# Minibinder design against a Lachnospiraceae phage integrase family protein

The target was a phage integrase family protein from Lachnospiraceae, possibly a single domain of it.

Target sequence: MEDEIPLVINYLRENPSLFNYGILFTFQTGLRVGELSALKPSDKHGRIIKVRRIEDKYRNENGKWVITIKEHSKTDAGNRDLILPSSACDTFEEIMKLRQDGEFLFEQNGKRIRGNAFNKHLSRICEKLDIPHRTMHKIRKTYGTTLIDNHVDERFITEQMGHADISTTKKLYYFSNKTRKAKEEQIEQAVYF

Starting binder sequence: MKEYSRAELELFFKEFADRYAQRLIDEYGLSQSDKKRLMSYVLLYQDDLIDQLARYVERLGPDEGINAFVDDIWGSDEIDKDDILRRIRNN

The two are predicted to dock like this:
Amino acid sequence: MEDEIPLVINYLRENPSLFNYGILFTFQTGLRVGELSALKPSDKHGRIIKVRRIEDKYRNENGKWVITIKEHSKTDAGNRDLILPSSACDTFEEIMKLRQDGEFLFEQNGKRIRGNAFNKHLSRICEKLDIPHRTMHKIRKTYGTTLIDNHVDERFITEQMGHADISTTKKLYYFSNKTRKAKEEQIEQAVYF
Amino acid sequence: MKEYSRAELELFFKEFADRYAQRLIDEYGLSQSDKKRLMSYVLLYQDDLIDQLARYVERLGPDEGINAFVDDIWGSDEIDKDDILRRIRNN
């Protein structure tokens, strides 16, 4: 993956589309693919994107697969304000120029683009570039390893990734503007893509 | 048999990551000063592994379940040890 990251990033930037910018945004944010698929235009607030919902796939009582949007509960670690690098803000602006009017940020033919569609699209990119198959989940891991490699604080990484922490009240410690600026600087310095 | 909340399972996963990271230190002669970063790399696997961990702790209890899970994951390719080791040695 690391030797191939510049190749994939260059391809995504050189070939503007909702799918490609969605994948690029995942590199820049570490979102779960279900969270990406469930984004709304109104979720972005300056250098923050509010992660409030996720695409959920489950088997119903009849054994049939159902896909729906599940709201993150207030106590869910997935319910978070994700701090963006400036590059993610730029990507979001490009998405806003390309998107159709609709409830969700990523729509095609009047329908929300599902998480699996992002994975299928990424698979085709890997095939075109003649590189090993990768998933959106592996891109999210690349975001995580990039933060760790660049010595971002462990608890901050946990918050960005939407993982539970033993102290659920530590979110209050990161709401200050001074703390916000330090977080913005760490993300900006760590995320080179 | 006891069922655990998602929040409890995530705490158990953090304990799994601690023990797994310690085993990386012990087996590969790494420094204890790398422990937190090793744990951070292992924690990136939470979404992949937490449902499996749940079955171990529900069957065996937290301590024995976590230890058994460390052993099983250590012997598998679920966690990319070589990638983690490379990152620690390069940083």

All structures, and the effect of every swap on binding, were predicted by computation rather than measured.

## 1. S40L

With S40L applied, contact with the target was predicted to strengthen. On binder helix 2, serine had rested against target I148. Leucine kept that contact and also reached target E154, probably covering the nonpolar surface there better than a small hydroxyl could. Elsewhere, binder D47 settled against target R32, while binder Q46 left target H163. This variant became the parent.

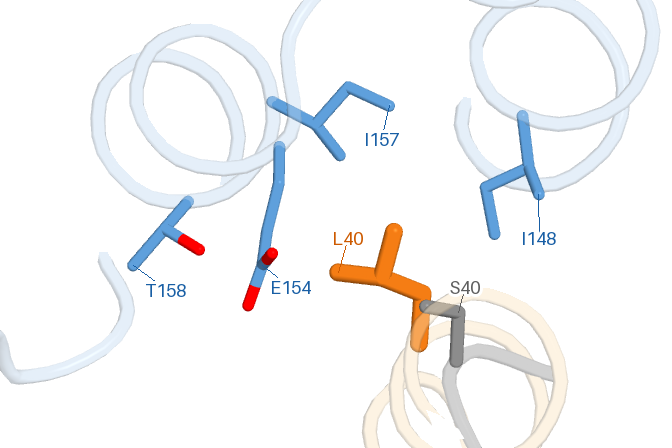
S40L beside target I148, E154, I157 and T158, with the old side chain gray, the new one orange and target residues blue. In every panel, a dashed line is a polar contact in that particular model; some don't hold up in repeat predictions, and the text doesn't count them.

## 2. L43A and I66L

Our calculations indicated that L43A with I66L was roughly neutral toward complex formation. On binder helix 2, L43 only grazed target H163, as did alanine, so there may have been little to lose. On helix 3, leucine gave up the contact that I66 had made with target F175. Packing of binder R37 with target H151 and binder D47 with target R32 also lapsed, without evident net cost. The parent was kept.

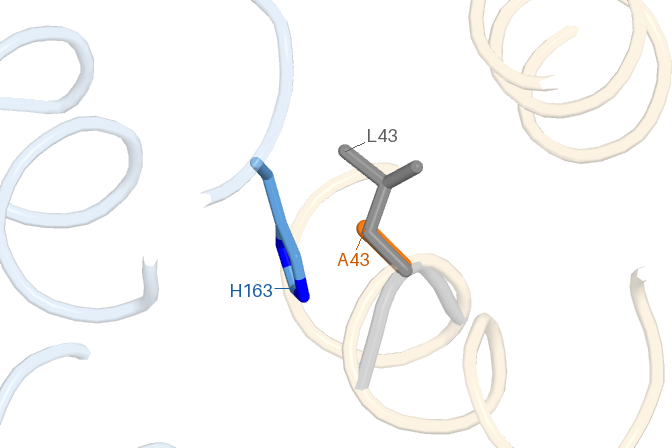
L43A beside target H163.

## 3. L40Y

The L40Y form of the binder was predicted to grip the target far less tightly. Leucine had fitted against target I148 and E154, but the tyrosine variant could not be placed reliably. A rigid ring tipped with a hydroxyl may have been too bulky for this site. L40 stayed.

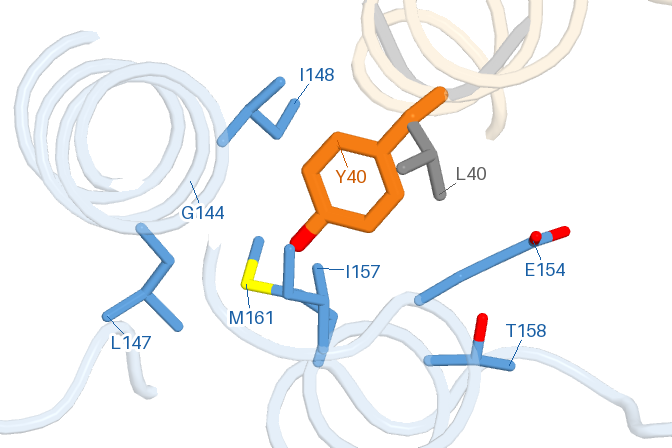
L40Y laid onto the parent's pose, among target G144, L147, I148, E154, I157, T158 and M161.

## 4. R87Y

The computed consequence of R87Y was weakened binding. From binder helix 4, arginine had formed salt bridges with target E2 and D149 and leaned on target T145. Tyrosine instead met target F175, with the binder in a different pose. Removing the positive charge plausibly released an anchor to those acidic residues. The swap was dropped.

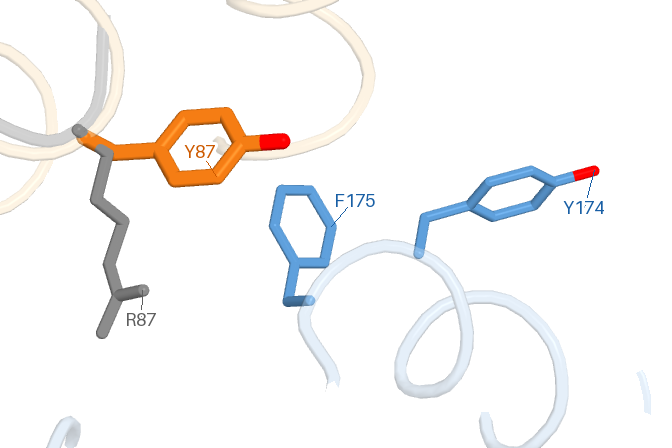
R87Y near target Y174 and F175, with the old binder laid onto the new pose.

## 5. L40A

When L40A was applied, the modelled association weakened. Alanine still touched target I148 but no longer reached E154, and binder Q46 returned to target H163. These contacts resembled those seen with serine, suggesting that a nonpolar residue here also needed enough length. The parent retained leucine.

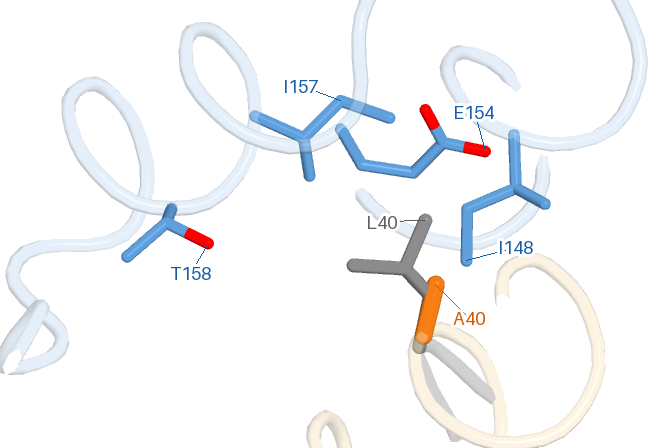
L40A beside target I148, E154, I157 and T158.

## 6. E15F and R19L

Our calculations indicated that E15F with R19L disfavored complex formation. On binder helix 1, E15 had formed a salt bridge with target K171 and lain against target F175. Phenylalanine touched both but could not pair with the charge, and L19 lost arginine's faint contact with F175. Binder K14 gained a hydrogen bond to the target A164 backbone, while binder D47 lost its packing against target R32. The missing salt bridge may have mattered, but neither swap was tested alone. Both were discarded.

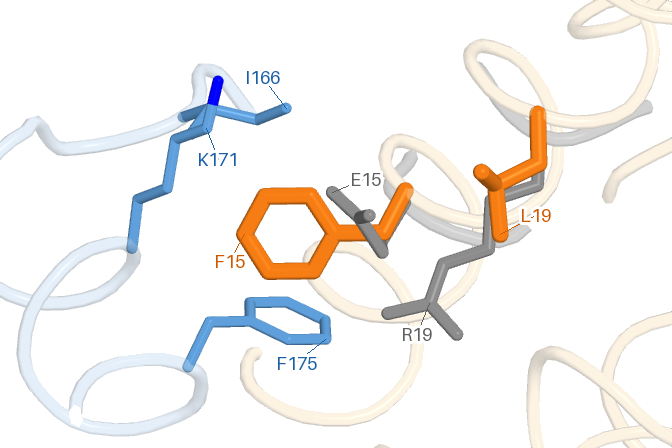
E15F and R19L near target I166, K171 and F175.

## 7. D48E

The D48E form was expected to hold the target about as tightly as the parent. On binder helix 2, either acid lay against target H137, hydrogen-bonded to it and formed a salt bridge with target K141. The site apparently tolerated an extra methylene with the carboxylate preserved. D48 was retained.

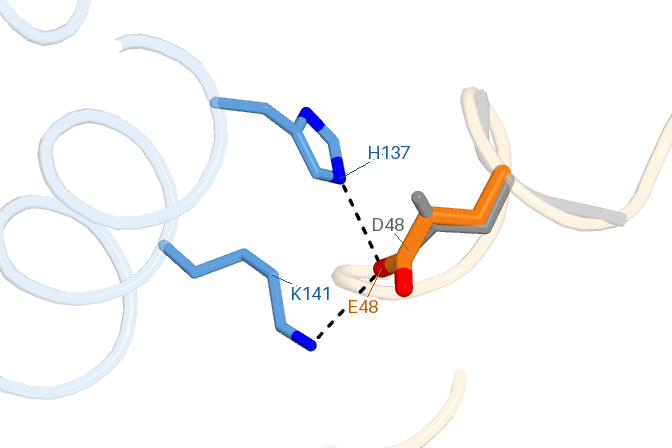
D48E beside target H137 and K141.

## 8. L40N

The predicted consequence of L40N was greatly weakened binding. Where leucine had met target I148 and E154, asparagine gave no dependable bound arrangement. The two are similar in size, so the likely difficulty was burying a polar amide against nonpolar surface, a cost the smaller starting serine may have partly escaped. The parent stood.

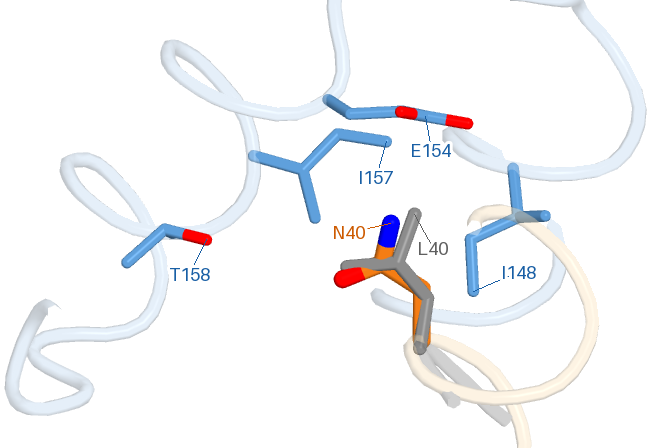
L40N beside target I148, E154, I157 and T158.

## 9. E10Q and L40I

With E10Q and L40I applied together, contact with the target was predicted to strengthen. On binder helix 1, E10 had touched target A164 and hydrogen-bonded to its backbone. Glutamine, whose amide both donates and accepts hydrogen bonds, engaged another target loop, bonding to D76 and the backbone of A77. Binder I40 kept target I148 and E154 and added the hydrophobic I157 and I166.

Binder A7 also gained target T75, and binder K14 and K36 replaced L11 against target I166. Binder R37 left target H151, and binder Y45 left target K141. The benefit of this rearrangement could not be assigned to either swap, and both entered the new parent.

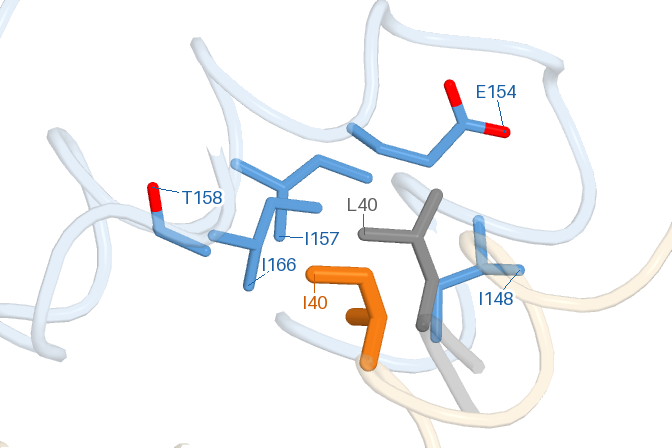
L40I among target I148, E154, I157, T158 and I166.

## 10. Q10N

Our calculations indicated that Q10N made complex formation less favorable. Asparagine kept the hydrogen bond to target D76 but lost the one to the target A77 backbone. The same amide on a shorter stem probably could not span both partners. Q10 stayed.

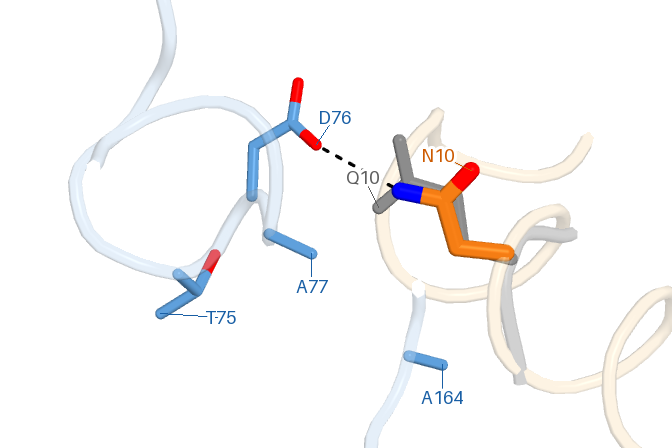
Q10N near target T75, D76, A77 and A164.

## 11. L43N

The L43N form was predicted to grip far less tightly. In this parent, binder L43 lay against target H163 and made a backbone hydrogen bond with it; with asparagine, no trustworthy complex emerged. Since alanine had been tolerated in step 2, polarity seemed a likelier problem than lost bulk, although that step involved another parent and a second swap. Leucine was kept.

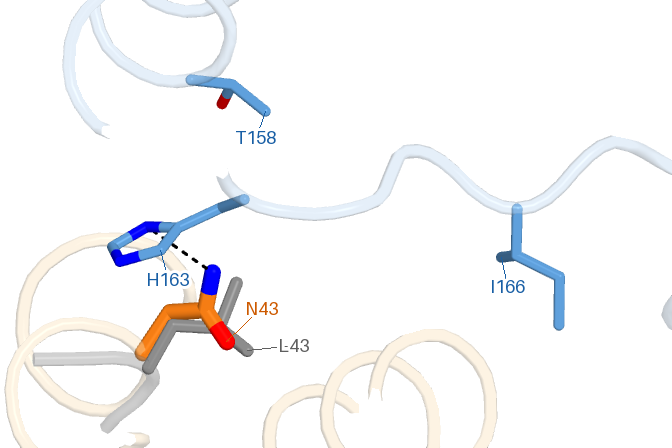
L43N near target T158, H163 and I166.

## 12. R6Q and R87G

For R6Q with R87G, the computed consequence was weaker binding. On binder helix 1, R6 had merely brushed target D76, and glutamine made no lasting contact. Glycine at 87 surrendered the salt bridges to target E2 and D149 and the contact with T145. Binder A7 also left target T75, though binder K14 gained a hydrogen bond to the target D165 backbone. Step 4 made the loss of R87 a plausible cause, but these swaps were not separated. Neither was kept.

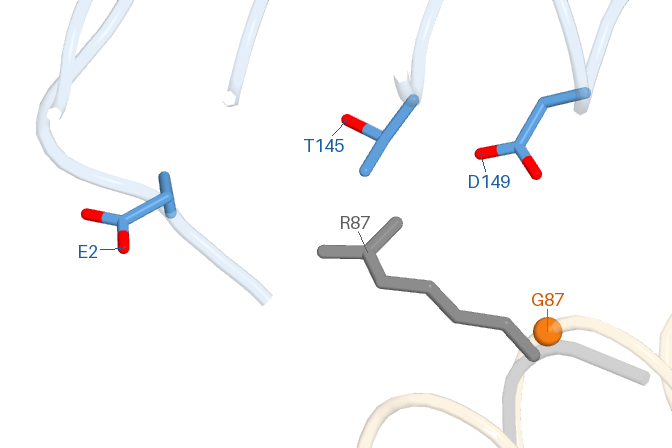
R87G beside target E2, T145 and D149.

## 13. I40A and D48E

When I40A and D48E were applied, the modelled association weakened sharply. Alanine retained target I148 but lost E154, I157 and I166. Binder E48 preserved the polar bonds to target H137 and K141 but no longer lay closely against H137. Binder A7 and Q10 let go of the target T75–A77 loop, with Q10 moving to target A164 and binder K14 pairing with target D165.

On the earlier parent, D48E alone had been neutral and alanine at 40 unfavorable, so the underfilled hydrophobic site was the likelier cause. The parent was unchanged.

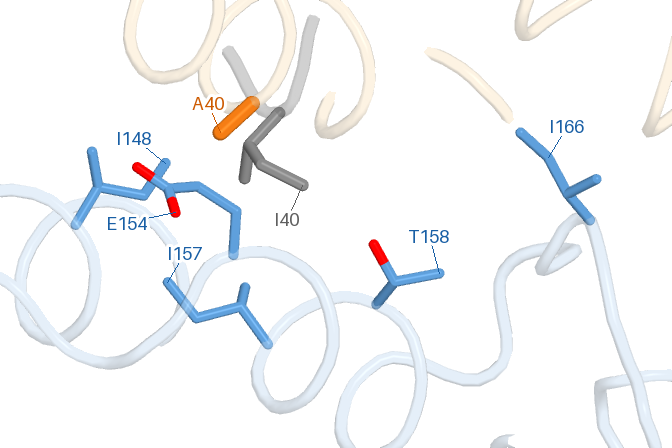
I40A among target I148, E154, I157, T158 and I166.

## 14. Q10P and L11F

Our calculations indicated that Q10P with L11F strongly disfavored complex formation. Proline traded the hydrogen bonds to target D76 and A77 for contact with target A164. Binder L11 had skimmed A164, whereas phenylalanine found no steady partner. Binder A7, K36 and R37 lost target T75, I166 and E154, respectively, while binder Y45 regained target K141. Proline lacks a backbone NH and may also have distorted helix 1, though its effect was not isolated. Both swaps were dropped.

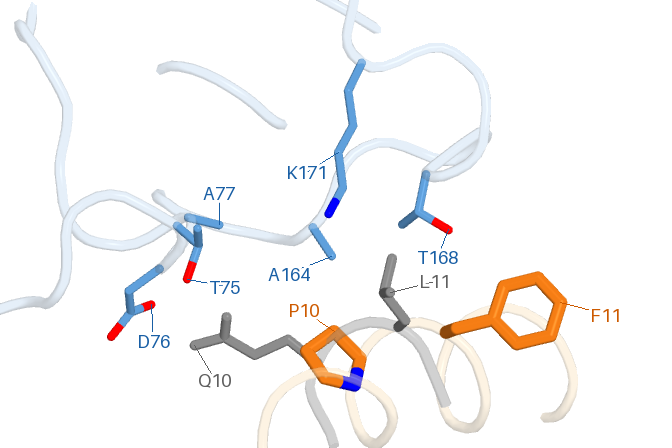
Q10P and L11F near target T75, D76, A77, A164, T168 and K171.

## 15. K14F and Y41P

The form carrying K14F and Y41P was expected to hold the target much more loosely. On binder helix 1, K14 had lain against target A164 and I166. On helix 2, Y41 had covered target I148 and hydrogen-bonded to target D149. The variant's placement was too uncertain to read new contacts. Proline could have disrupted helix 2, or phenylalanine could have crowded the target loop. Neither swap was carried forward.

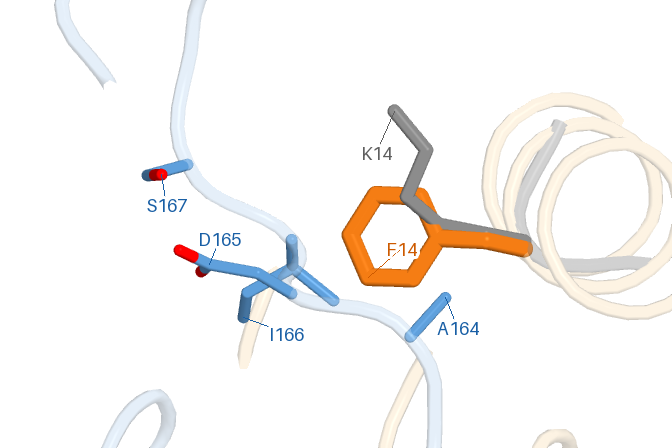
K14F laid onto the parent's pose, beside target A164, D165, I166 and S167.

## 16. A7N and Q46M

The predicted consequence of A7N with Q46M was much weaker binding. On binder helix 1, asparagine replaced alanine's packing against target T75 with a hydrogen bond to that residue's backbone. On helix 2, methionine touched target H163 as glutamine had. Meanwhile, binder Q10 exchanged its bonds to target D76 and A77 for one to the target A164 backbone, and binder K36 lost target I166. The new bonds may have come at the expense of a better arrangement, though either swap could have been responsible. The parent was kept.

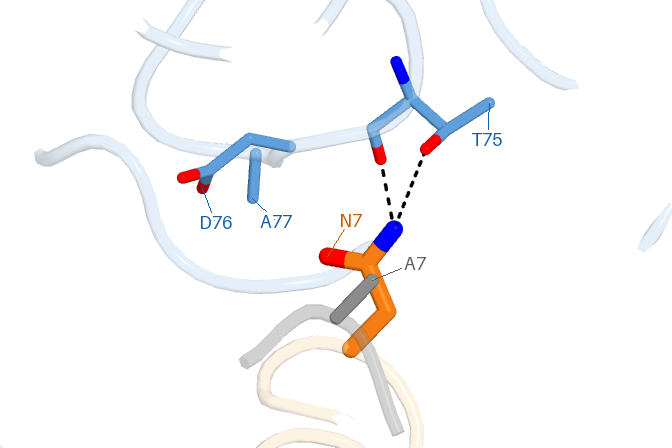
A7N beside target T75, D76 and A77.

## 17. R6L and I40L

With R6L and I40L applied, contact with the target was predicted to strengthen greatly. Binder L6 settled against target D76, which arginine had only brushed despite its complementary charge. Binder L40 met the same target residues as isoleucine: I148, E154, I157 and I166. Binder K14 gained a hydrogen bond to the target D165 backbone, and binder N91 lost one to target D149.

These modest contact changes did not fully explain so large a gain. Closer packing at 6 and leucine's better fit to a helix at 40 were both possible contributors. Both swaps were kept.

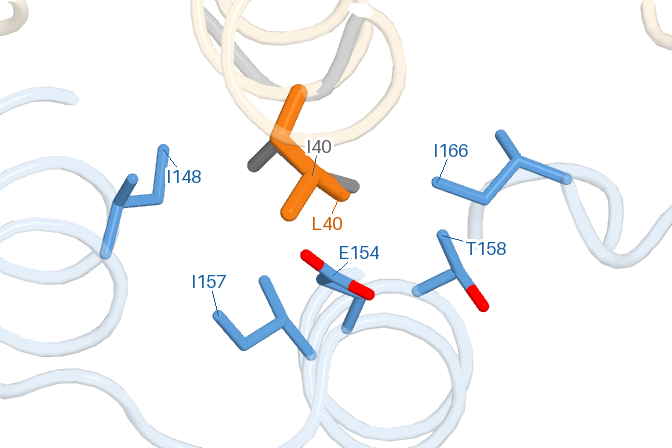
I40L among target I148, E154, I157, T158 and I166.

## The final design and what the predictions favored

Step 17 gave the best design, with a confidently modelled interface and far better predicted binding than the start. Its net changes were R6L, E10Q and S40L.

Final binder sequence: MKEYSLAELQLFFKEFADRYAQRLIDEYGLSQSDKKRLMLYVLLYQDDLIDQLARYVERLGPDEGINAFVDDIWGSDEIDKDDILRRIRNN

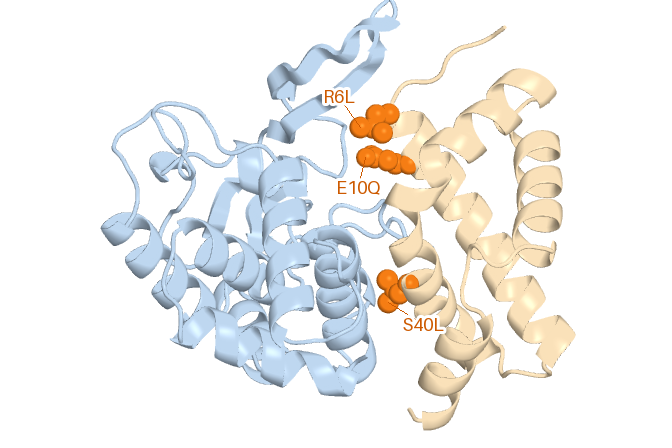
The whole final complex, with the target pale blue, the binder pale orange and side chains that differ from the start as orange spheres.

The predictions favored a medium-sized aliphatic residue, leucine or isoleucine, at binder position 40, facing target I148, E154, I157 and I166. Serine and alanine appeared too small, tyrosine too bulky and asparagine too polar. Nearby, binder Y41 and L44 also covered target I148, and binder L43 met target H163.

Complementary charges flanked this patch. Binder R87 paired with target E2 and D149, either acid at binder position 48 paired with target K141, and binder D47, which was never varied, paired with target R32 and R140. On helix 1, the favored combination was L6, A7 and Q10 against the target T75–A77 loop, with glutamine long enough to bond to both D76 and A77.

The predictions argued against asparagine at binder position 43, shortening Q10 or removing R87. Prolines in the interface helices, loss of the binder E15 salt bridge, and A7N with Q46M also fared poorly, though that evidence came only from paired swaps.